# Building a better minibinder against an archaeal uridylate kinase, variant by variant

The target is uridylate kinase from Candidatus Woesearchaeota archaeon, an enzyme that converts UMP to UDP. The chain used here may be only one domain of it.

Target sequence: MKIVFSLGGSVIVPGDIDSKFIKDFSNFIKRIAKKYKISIVCGGGSTARKYIASVPQLDDISKHEIAIKATHLNAMLIAKLVKGKFSEEAPEKIAKGINKELIVSGGYKPGWTTDVDATIIAKEAKADLLINVTNVNYVYDSDPKINKGAKKIERIKWDEFLKLPAMQPGPGAHFVFDLEAAKICQKAKIKVVVVGKDIKNIENLIECKKFEGTLIE

The site combines helices around Ala48 to Ala67 and Leu179 to Ala188 with loops around Pro110 to Thr114 and Met167 to Phe175. Greasy patches (Ile52, Trp112, Phe175, Leu179) sit beside charges: Lys63, Lys123, Lys183 and Lys187 are positive, Asp60 and Glu180 negative.

The binder is a 64-residue minibinder with two long helices, a short third helix and a C-terminal tail. The structures here are computer models, and the effects on binding are predictions scored from them, not measurements.

Starting design: DEELKESLIKFLDKLFKLFEERYKKSEDLKGDEEFYELKKAWSEYLKEAIKNGDYEPFENYKLF

Co-folded model of the target and the binder:
């Protein structure tokens, strides 16, 4: 079984670095890497935004390149902890190595989110599952902070996911997976599961046990 | 301040232009006009929110 993780920057650095989560996740990965072929993509999150906000005078491409390096910092940290290899290569090339080594990466080029990088790896490697680890446990149909009637979603098809109120511009927007990545997954029929930071819950998912999260297929 | 707003708006314009380049070449995206319009609507919404001094949509949008 081939598994790609998209590890949100907000779960690595929600404010300060979440050292406990990083340790627990890394130990979990080292354990399951004995049984599964794994690739991990790390986001930059608020770290990337802080760097960009500090240099409004830079041109837009330079800002994007700096944001990419913030994702690489997180990816290097995770790579060291899981005893894997950090890579800056194109996601298509990273995918070719999934059977041979545990590769941890970040953003590849300006204008892509790390969800797109993870999706391209999953597509090219023919991964069985893309796991999107976020700071929320579910996709909601609308922002629960604004819409009291917002409903958590346990299972949804890609075409319905893209039409959710949460995926539309407006006050009720609340999405946890990049729109471009979602479209690619729809076309390639990639299964994505959105989960929170609970390691046991992620293990239950991988073992085909009852889990808390949203399956999109 | 107006300089911050202009900086963020230019940043969002560049992100959308990079998307347009991918849209034209991608086997997964090209020709999907409904999706193109969705991405465009998001870009316009974020810029309008910034113009009105509401930065929360920009902070919550997935950029990287």
């Amino acid at each position: 079984m081939k598994i790609v993780f998209s590890l949100g920057g907000s779960v690595i650095v929600p404010g300060d670095i979440d050292s406990k989560f990083i340790k627990d996740f890394s130990n979990f990965i080292k354990r399951i890497a004995k049984k599964y072929k794994i690739s991990i993509v790390c986001g930059g999150g608020s770290t990337a935004r802080k760097y960009i906000a500090s240099v409004p005078q830079l041109d837009d491409i330079s800002k994007h390149e700096i944001a990419i390096k913030a994702t690489h910092l997180n990816a290097m940290l995770i790579a060291k902890l899981v005893k894997g290899k950090f890579s800056e290569e194109a996601p298509e090339k990273i995918a070719k190595g999934i059977n041979k080594e545990l590769i941890v990466s970040g953003g590849y080029k300006p204008g892509w989110t790390t969800d797109v990088d993870a999706t391209i790896i999953a597509k090219e490697a023919k991964a069985d599952l893309l796991i999107n680890v976020t700071n929320v446990n579910y996709v909601y149909d609308s922002d629960p902070k604004i819409n009291k009637g917002a409903k958590k979603i346990e299972r949804i098809k890609w075409d319905e996911f893209l039409k959710l109120p949460a995926m539309q511009p407006g006050p009720g927007a609340h999405f946890v997976f990049d729109l471009e990545a979602a479209k690619i997954c729809q076309k390639a029929k990639i299964k994505v599961v959105v989960v929170g930071k609970d390691i046991k819950n992620i293990e239950n998912l991988i073992e085909c046990k009852k889990f808390e999260g949203t399956l999109i297929e | 301040d107006e300089e911050l707003k202009e900086s963020l708006i230019k940043f969002l314009d560049k992100l959308f232009k990079l998307f347009e380049e991918r849209y034209k070449k991608s086997e997964d995206l090209k020709g999907d006009e409904e999706f193109y319009e969705l991405k465009k609507a998001w870009s316009e919404y974020l810029k309008e929110a910034i113009k009105n001094g509401d930065y929360e949509p920009f902070e919550n949008y997935k950029l990287f």

Each variant is compared with the template, meaning the best design so far.

## 1. Tyr45 to Gln with Phe64 to Met

Binder Tyr45, on helix 2, lies against target Pro169 and Gly170 and hydrogen-bonds to Gly170's backbone. Phe64, at the binder's C-terminus, sits on target Ala48, Ile52 and Ala67, with backbone pairing to Thr114.

With both mutations, the modelled interaction gets much weaker, so the template stays. Gln45 keeps the Gly170 hydrogen bond but leaves Pro169, while Met64 shifts toward Gly107 and Trp112. Losing two aromatic side chains from greasy surfaces probably hurts, though the pair can't be separated here.

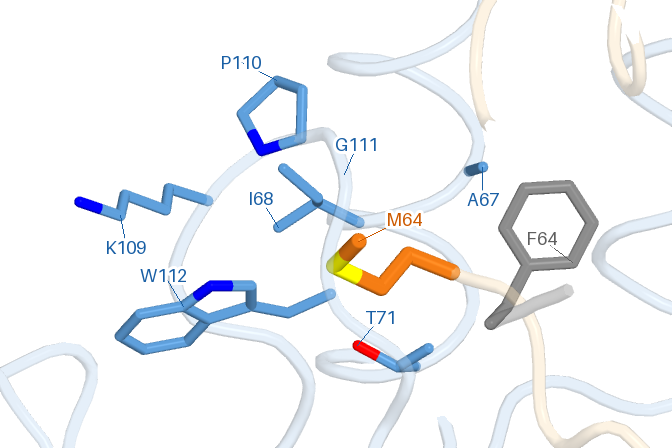
Close-up of Phe64 to Met, with the old side chain in gray, the new one in orange and target residues including Ala67, Gly111 and Trp112 in blue. Each close-up shows one of several predicted models, with close polar atoms joined by dashes; the description keeps to bonds found in a majority of the models.

## 2. Phe11 to Met with Lys62 to Met

Binder Phe11, on helix 1, touches target Ile52 and His64. Lys62, in the C-terminal tail, forms a salt bridge with Asp115, leans on Phe175 and hydrogen-bonds to Val176's backbone.

The modelled interaction holds level, and the template is kept. Met11 still reaches His64 and adds Lys63, whereas Met62 has no lasting contact. The neighboring binder Leu63 now meets Phe175, which may offset part of the lost salt bridge.

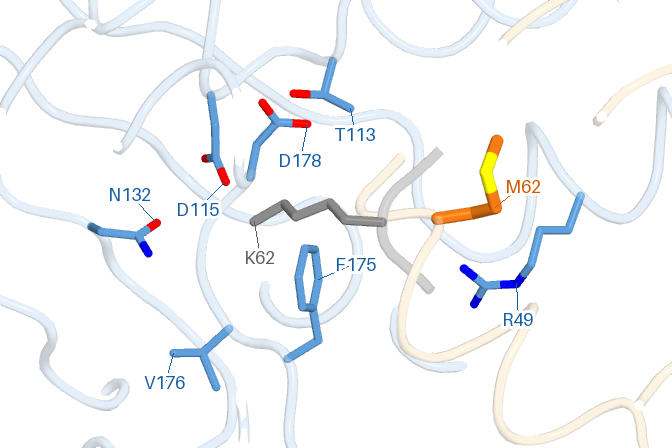
Close-up of Lys62 to Met near target Asp115, Phe175 and Val176.

## 3. Glu59 to Arg

Binder Glu59, on the short helix 3, only grazes target Arg49.

This variant scores about even with the template, which carries on unchanged. Arg59 finds no stable partner on the target, as might be expected when a positive side chain replaces a negative one beside an arginine. Little was at stake in the original contact.

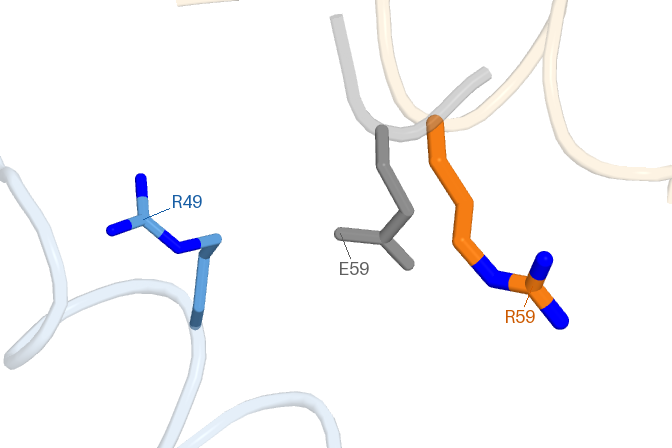
Close-up of Glu59 to Arg beside target Arg49.

## 4. Lys14 to Tyr with Phe35 to Val

Binder Lys14, on helix 1, rests on target Asp60. Phe35, on helix 2, covers Leu179, Glu180 and Lys183.

Again there is no real change in the modelled interaction, and the template remains. Tyr14 spreads over Asp60, Ile61 and His64 and hydrogen-bonds to His64, while the smaller Val35 keeps only Leu179. The gain at one position may balance the loss at the other, but the pair doesn't prove it.

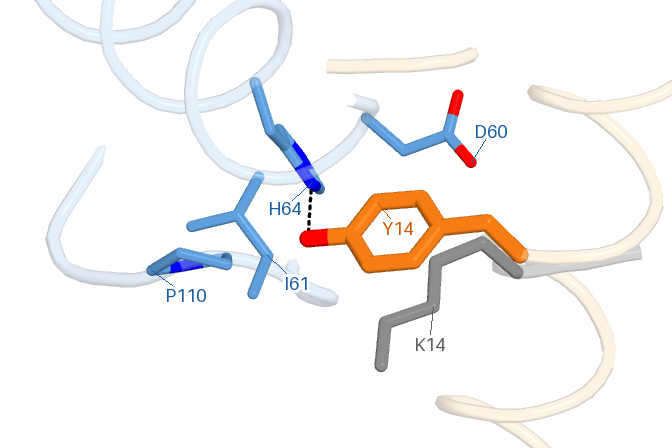
Close-up of Lys14 to Tyr with target Asp60, Ile61, His64 and Pro110.

## 5. Phe11 to Tyr with Phe19 to Arg

Phe11 touches target Ile52 and His64, as before. Binder Phe19, also on helix 1, hardly meets Glu180.

The modelled interaction weakens, and the template stays. Tyr11 loses Ile52. Arg19 gains a hydrogen bond to Gly111's backbone, but binder Arg22 gives up its own bond there and its salt bridge with Glu180. The new arginine may be competing with Arg22 for the same partners.

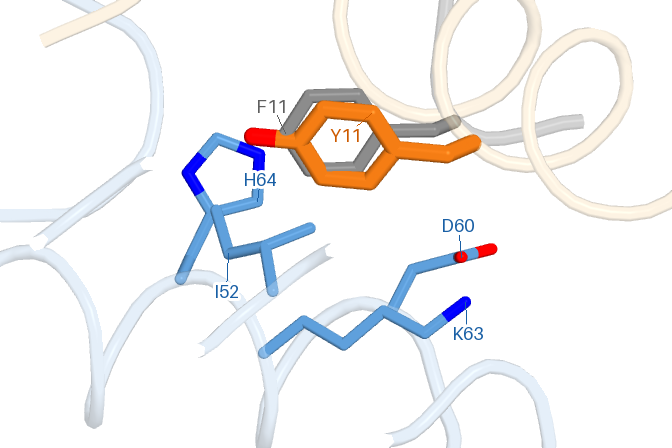
Close-up of Phe11 to Tyr with target Ile52, Asp60, Lys63 and His64.

## 6. Lys10 to Arg

Binder Lys10, on helix 1, sits at the edge of the interface and just brushes target Asp60.

The modelled interaction is essentially unmoved, so nothing is carried forward. Arg10 brushes Asp60 in the same marginal way. Swapping one positive side chain for another probably changes little where contact is this slight.

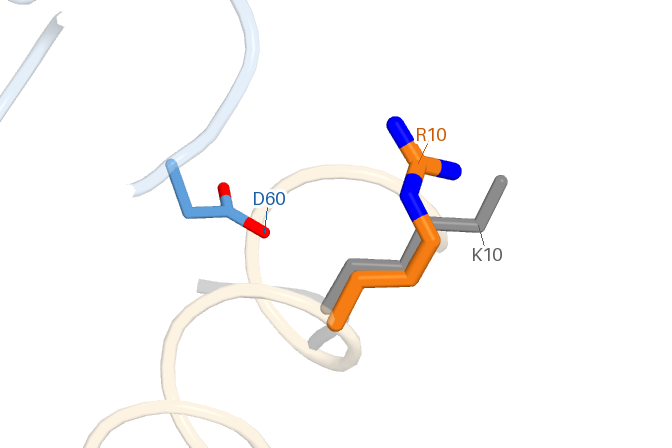
Close-up of Lys10 to Arg beside target Asp60.

## 7. Phe11 to His with Arg22 to His

Phe11 covers target Ile52 and His64. Binder Arg22, farther along helix 1, lies on Trp112, hydrogen-bonds to Gly111's backbone and pairs with Glu180.

The outcome is a near tie, and the template is retained. His11 trades Ile52 for a hydrogen bond to Asp60, and His22 keeps both Trp112 and a hydrogen bond to Glu180. These polar replacements may make up for what is lost.

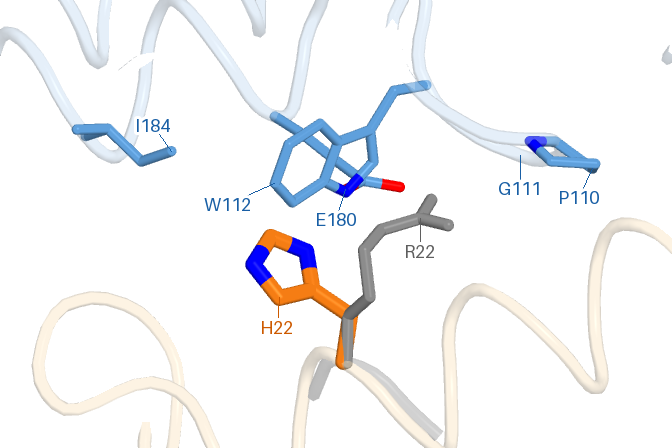
Close-up of Arg22 to His with target Gly111, Trp112, Glu180 and Ile184.

## 8. Phe35 to Tyr with Glu59 to Ala

Phe35 lies over target Leu179, Glu180 and Lys183, and Glu59 only grazes Arg49.

The modelled interaction gets much weaker, and the template stands. Yet Tyr35 keeps every contact and adds a hydrogen bond to Glu180's backbone, while Ala59 loses only a marginal touch. The contacts don't explain so large a drop, and the two mutations weren't tested apart.

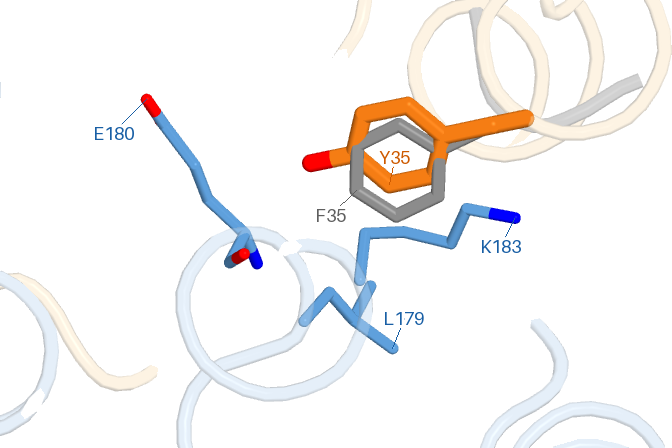
Close-up of Phe35 to Tyr with target Leu179, Glu180 and Lys183.

## 9. Trp42 to Val

Binder Trp42, on helix 2, covers target Met167, Gln168, Pro169, Ala173, Phe175 and Leu179, and hydrogen-bonds to Met167's backbone.

The modelled interaction gets stronger, and Val42 joins the template. It does so with far fewer contacts, just Pro169 and Phe175. A small greasy side chain may suit this patch better than a bulky one, but the contact list alone wouldn't predict it.

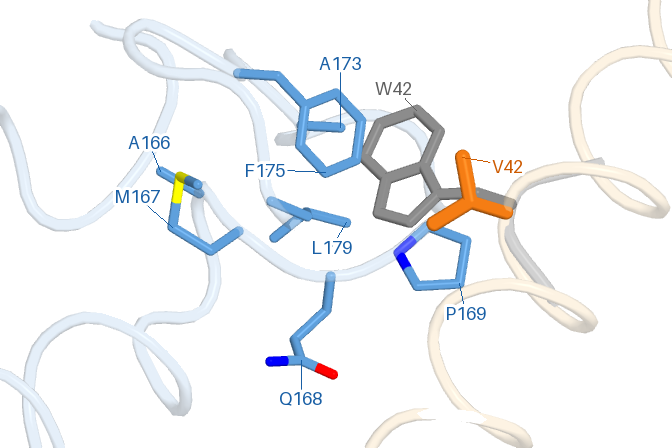
Close-up of Trp42 to Val with target Met167, Pro169, Phe175 and Leu179.

## 10. Phe19 to Arg

This mutation now appears alone, on the Val42 template. Phe19 still scarcely touches target Glu180.

The modelled interaction gets weaker, and the template is unchanged. Arg19 hydrogen-bonds to Gly111's backbone and rests on Gly111 and Glu180, so it gains contacts and still loses ground. The contacts give no clear reason.

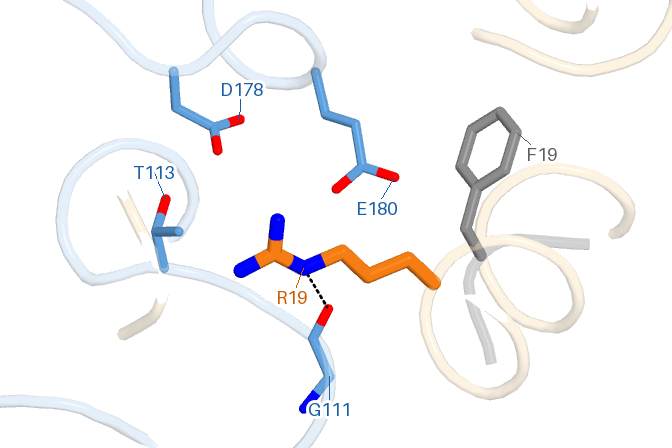
Close-up of Phe19 to Arg with target Gly111, Thr113, Asp178 and Glu180.

## 11. Phe64 to Leu

In the current template, Phe64 sits on target Ile52, His64 and Ala67, and its backbone bonds to Thr114.

The prediction barely moves, and Phe64 stays. Leu64 still covers His64 and Ala67 and reaches Thr71, but the backbone bonds to Thr114 disappear. Leucine is also greasy, which may be enough here.

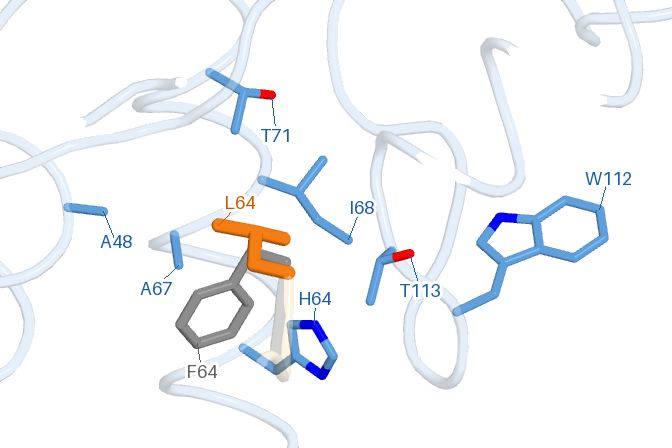
Close-up of Phe64 to Leu with target His64, Ala67 and Thr71.

## 12. Lys10 to Ile with Lys62 to Glu

Lys10 brushes target Asp60. Lys62 lies on Thr113 and Asp115 and forms a salt bridge with Asp115.

The modelled interaction weakens, so neither mutation is kept. Ile10 brushes Asp60 much as before, and Glu62 hydrogen-bonds to target Ser10 instead. Placing a negative charge near Asp115 is a plausible cause, though Ile10 may contribute.

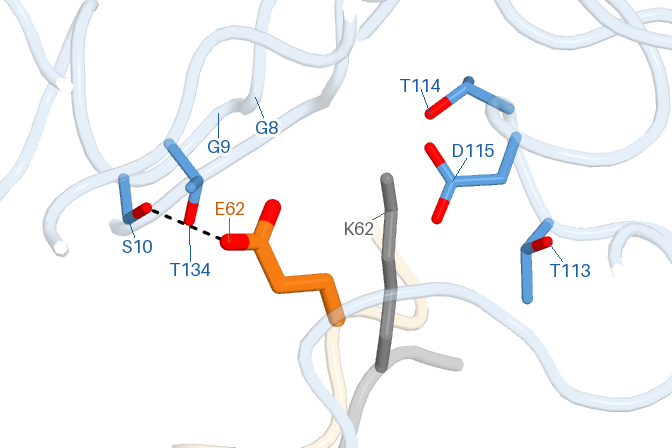
Close-up of Lys62 to Glu with target Ser10, Thr113 and Asp115.

## 13. Arg22 to Tyr

Arg22 lies on target Trp112, hydrogen-bonds to Gly111's backbone and pairs with Glu180.

There is no meaningful shift in the modelled interaction, and Arg22 remains. Tyr22 holds Trp112 and adds Ile184. Meanwhile binder Lys39 forms a salt bridge with Glu180, which may stand in for the one Arg22 gave up.

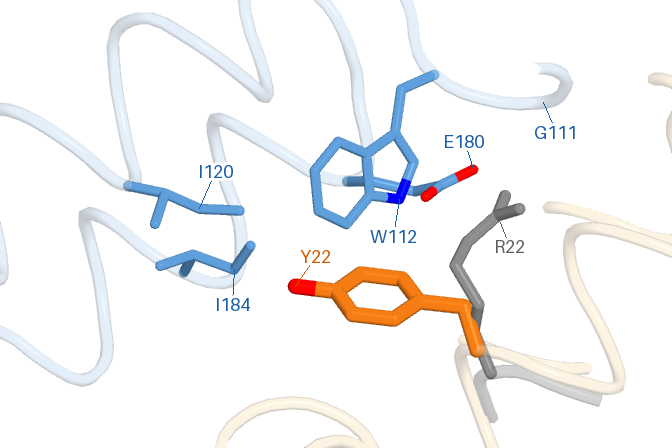
Close-up of Arg22 to Tyr with target Gly111, Trp112, Glu180 and Ile184.

## 14. Leu15 to Lys with Lys62 to Pro

Binder Leu15, on helix 1, rests on target His64. Lys62 touches Thr113 and pairs with Asp115.

The modelled interaction gets stronger, and both mutations enter the template. Lys15 stays on His64 and hydrogen-bonds to Gly111's backbone, while Pro62 moves onto Phe175. A polar reach at one position and a greasy contact at the other may both help, but their shares are unknown.

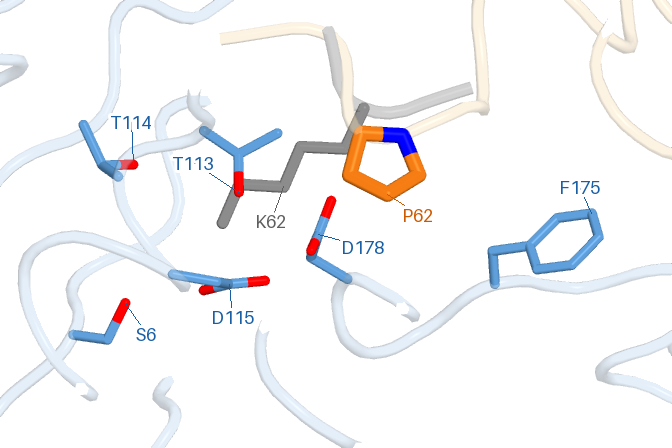
Close-up of Lys62 to Pro with target Thr113, Asp115, Phe175 and Asp178.

## 15. Val42 to Trp with Phe58 to Tyr

Val42 touches target Pro169 and Phe175. Binder Phe58, on helix 3, makes a backbone hydrogen bond to Arg49.

The modelled interaction gets weaker, and the template keeps Val42 and Phe58. Trp42 regains its broad contacts, including the bond to Met167's backbone, while Tyr58 only skims Arg49 and Ile52. The result agrees with the earlier preference for valine, though Tyr58 may share the blame.

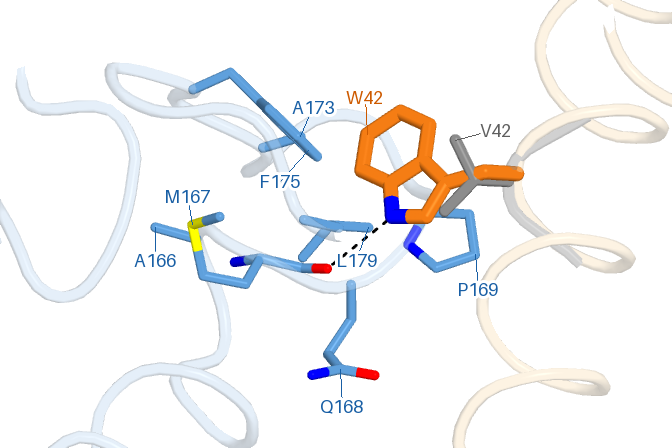
Close-up of Val42 to Trp with target Met167, Pro169, Phe175 and Leu179.

## 16. Asp28 to Ser

Binder Asp28, in the loop between the long helices, pairs with target Lys123 and touches Ile184 and Lys187.

The modelled interaction stays about where it was, and so does the template. Ser28 retains only Lys187. The salt bridge probably adds little overall, since losing it costs so little.

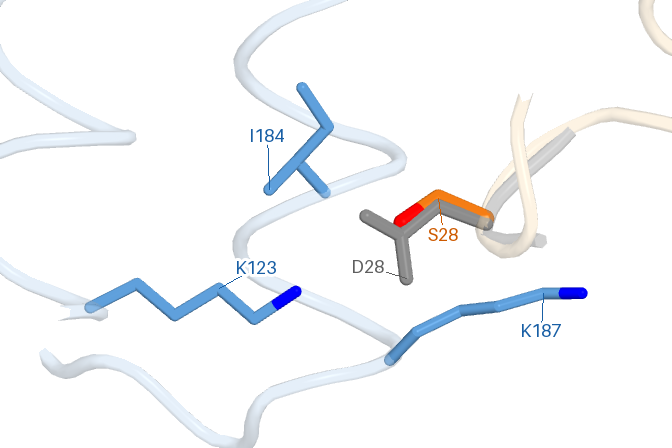
Close-up of Asp28 to Ser with target Lys123, Ile184 and Lys187.

## 17. Asp28 to Tyr with Lys39 to Met

Asp28 has the same contacts as above. Binder Lys39, on helix 2, rests on target Leu179.

The modelled interaction gets stronger, and both mutations are adopted. Tyr28 hydrogen-bonds to Lys123 and covers Lys123, Ile184 and Lys187, while Met39 stays on Leu179. Tyrosine's larger surface and a greasy partner for leucine are plausible reasons, but the two weren't separated.

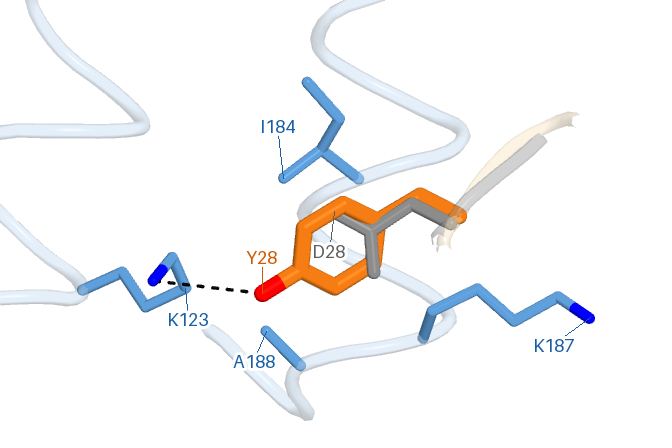
Close-up of Asp28 to Tyr with target Lys123, Ile184, Lys187 and Ala188.

## The final design

The last variant is the overall best, and its modelled interaction is much stronger than the starting design's. It carries Lys15, Tyr28, Met39, Val42 and Pro62.

Final sequence: DEELKESLIKFLDKKFKLFEERYKKSEYLKGDEEFYELMKAVSEYLKEAIKNGDYEPFENYPLF

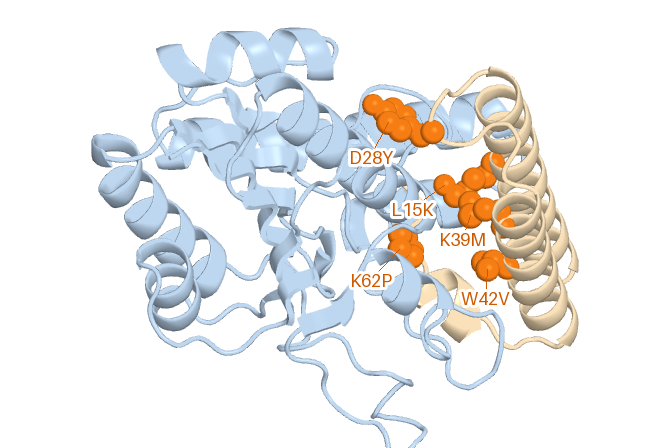
The whole final complex, with the target in pale blue, the binder in pale orange and the side chains that differ from the start as orange spheres.

## What this target wants from a binder

The predictions favor a greasy core on helix 2. Position 42 has the clearest lesson: small valine beats tryptophan when tested alone, despite fewer contacts. Phe35, Leu38 and Met39 cover target Leu179 nearby. Keeping Phe35 and Tyr45 looks prudent, since variants changing them to Tyr and Gln fell sharply, but each had a second mutation. Phe35 to Val, also paired, held level.

On helix 1, position 11 tolerates Met or His in paired variants. Position 15 favors a lysine that can reach target Gly111, and position 22 accepts Arg, Tyr or His beside Trp112. Arginine at position 19 is best avoided: it weakens the prediction alone as well as in a pair.

In the loop, position 28 seems to want a broad aromatic that can also hydrogen-bond near Lys123 and Lys187. In the tail, proline at 62 looks favorable and glutamate doubtful near Asp115, though both were tested in pairs. Position 64 accepts Phe or Leu against Ala67.

The broader lesson is that more contacts don't guarantee a stronger predicted interaction. Size, charge and fit have to suit the patch, and only experiments can show whether any of these designs bind.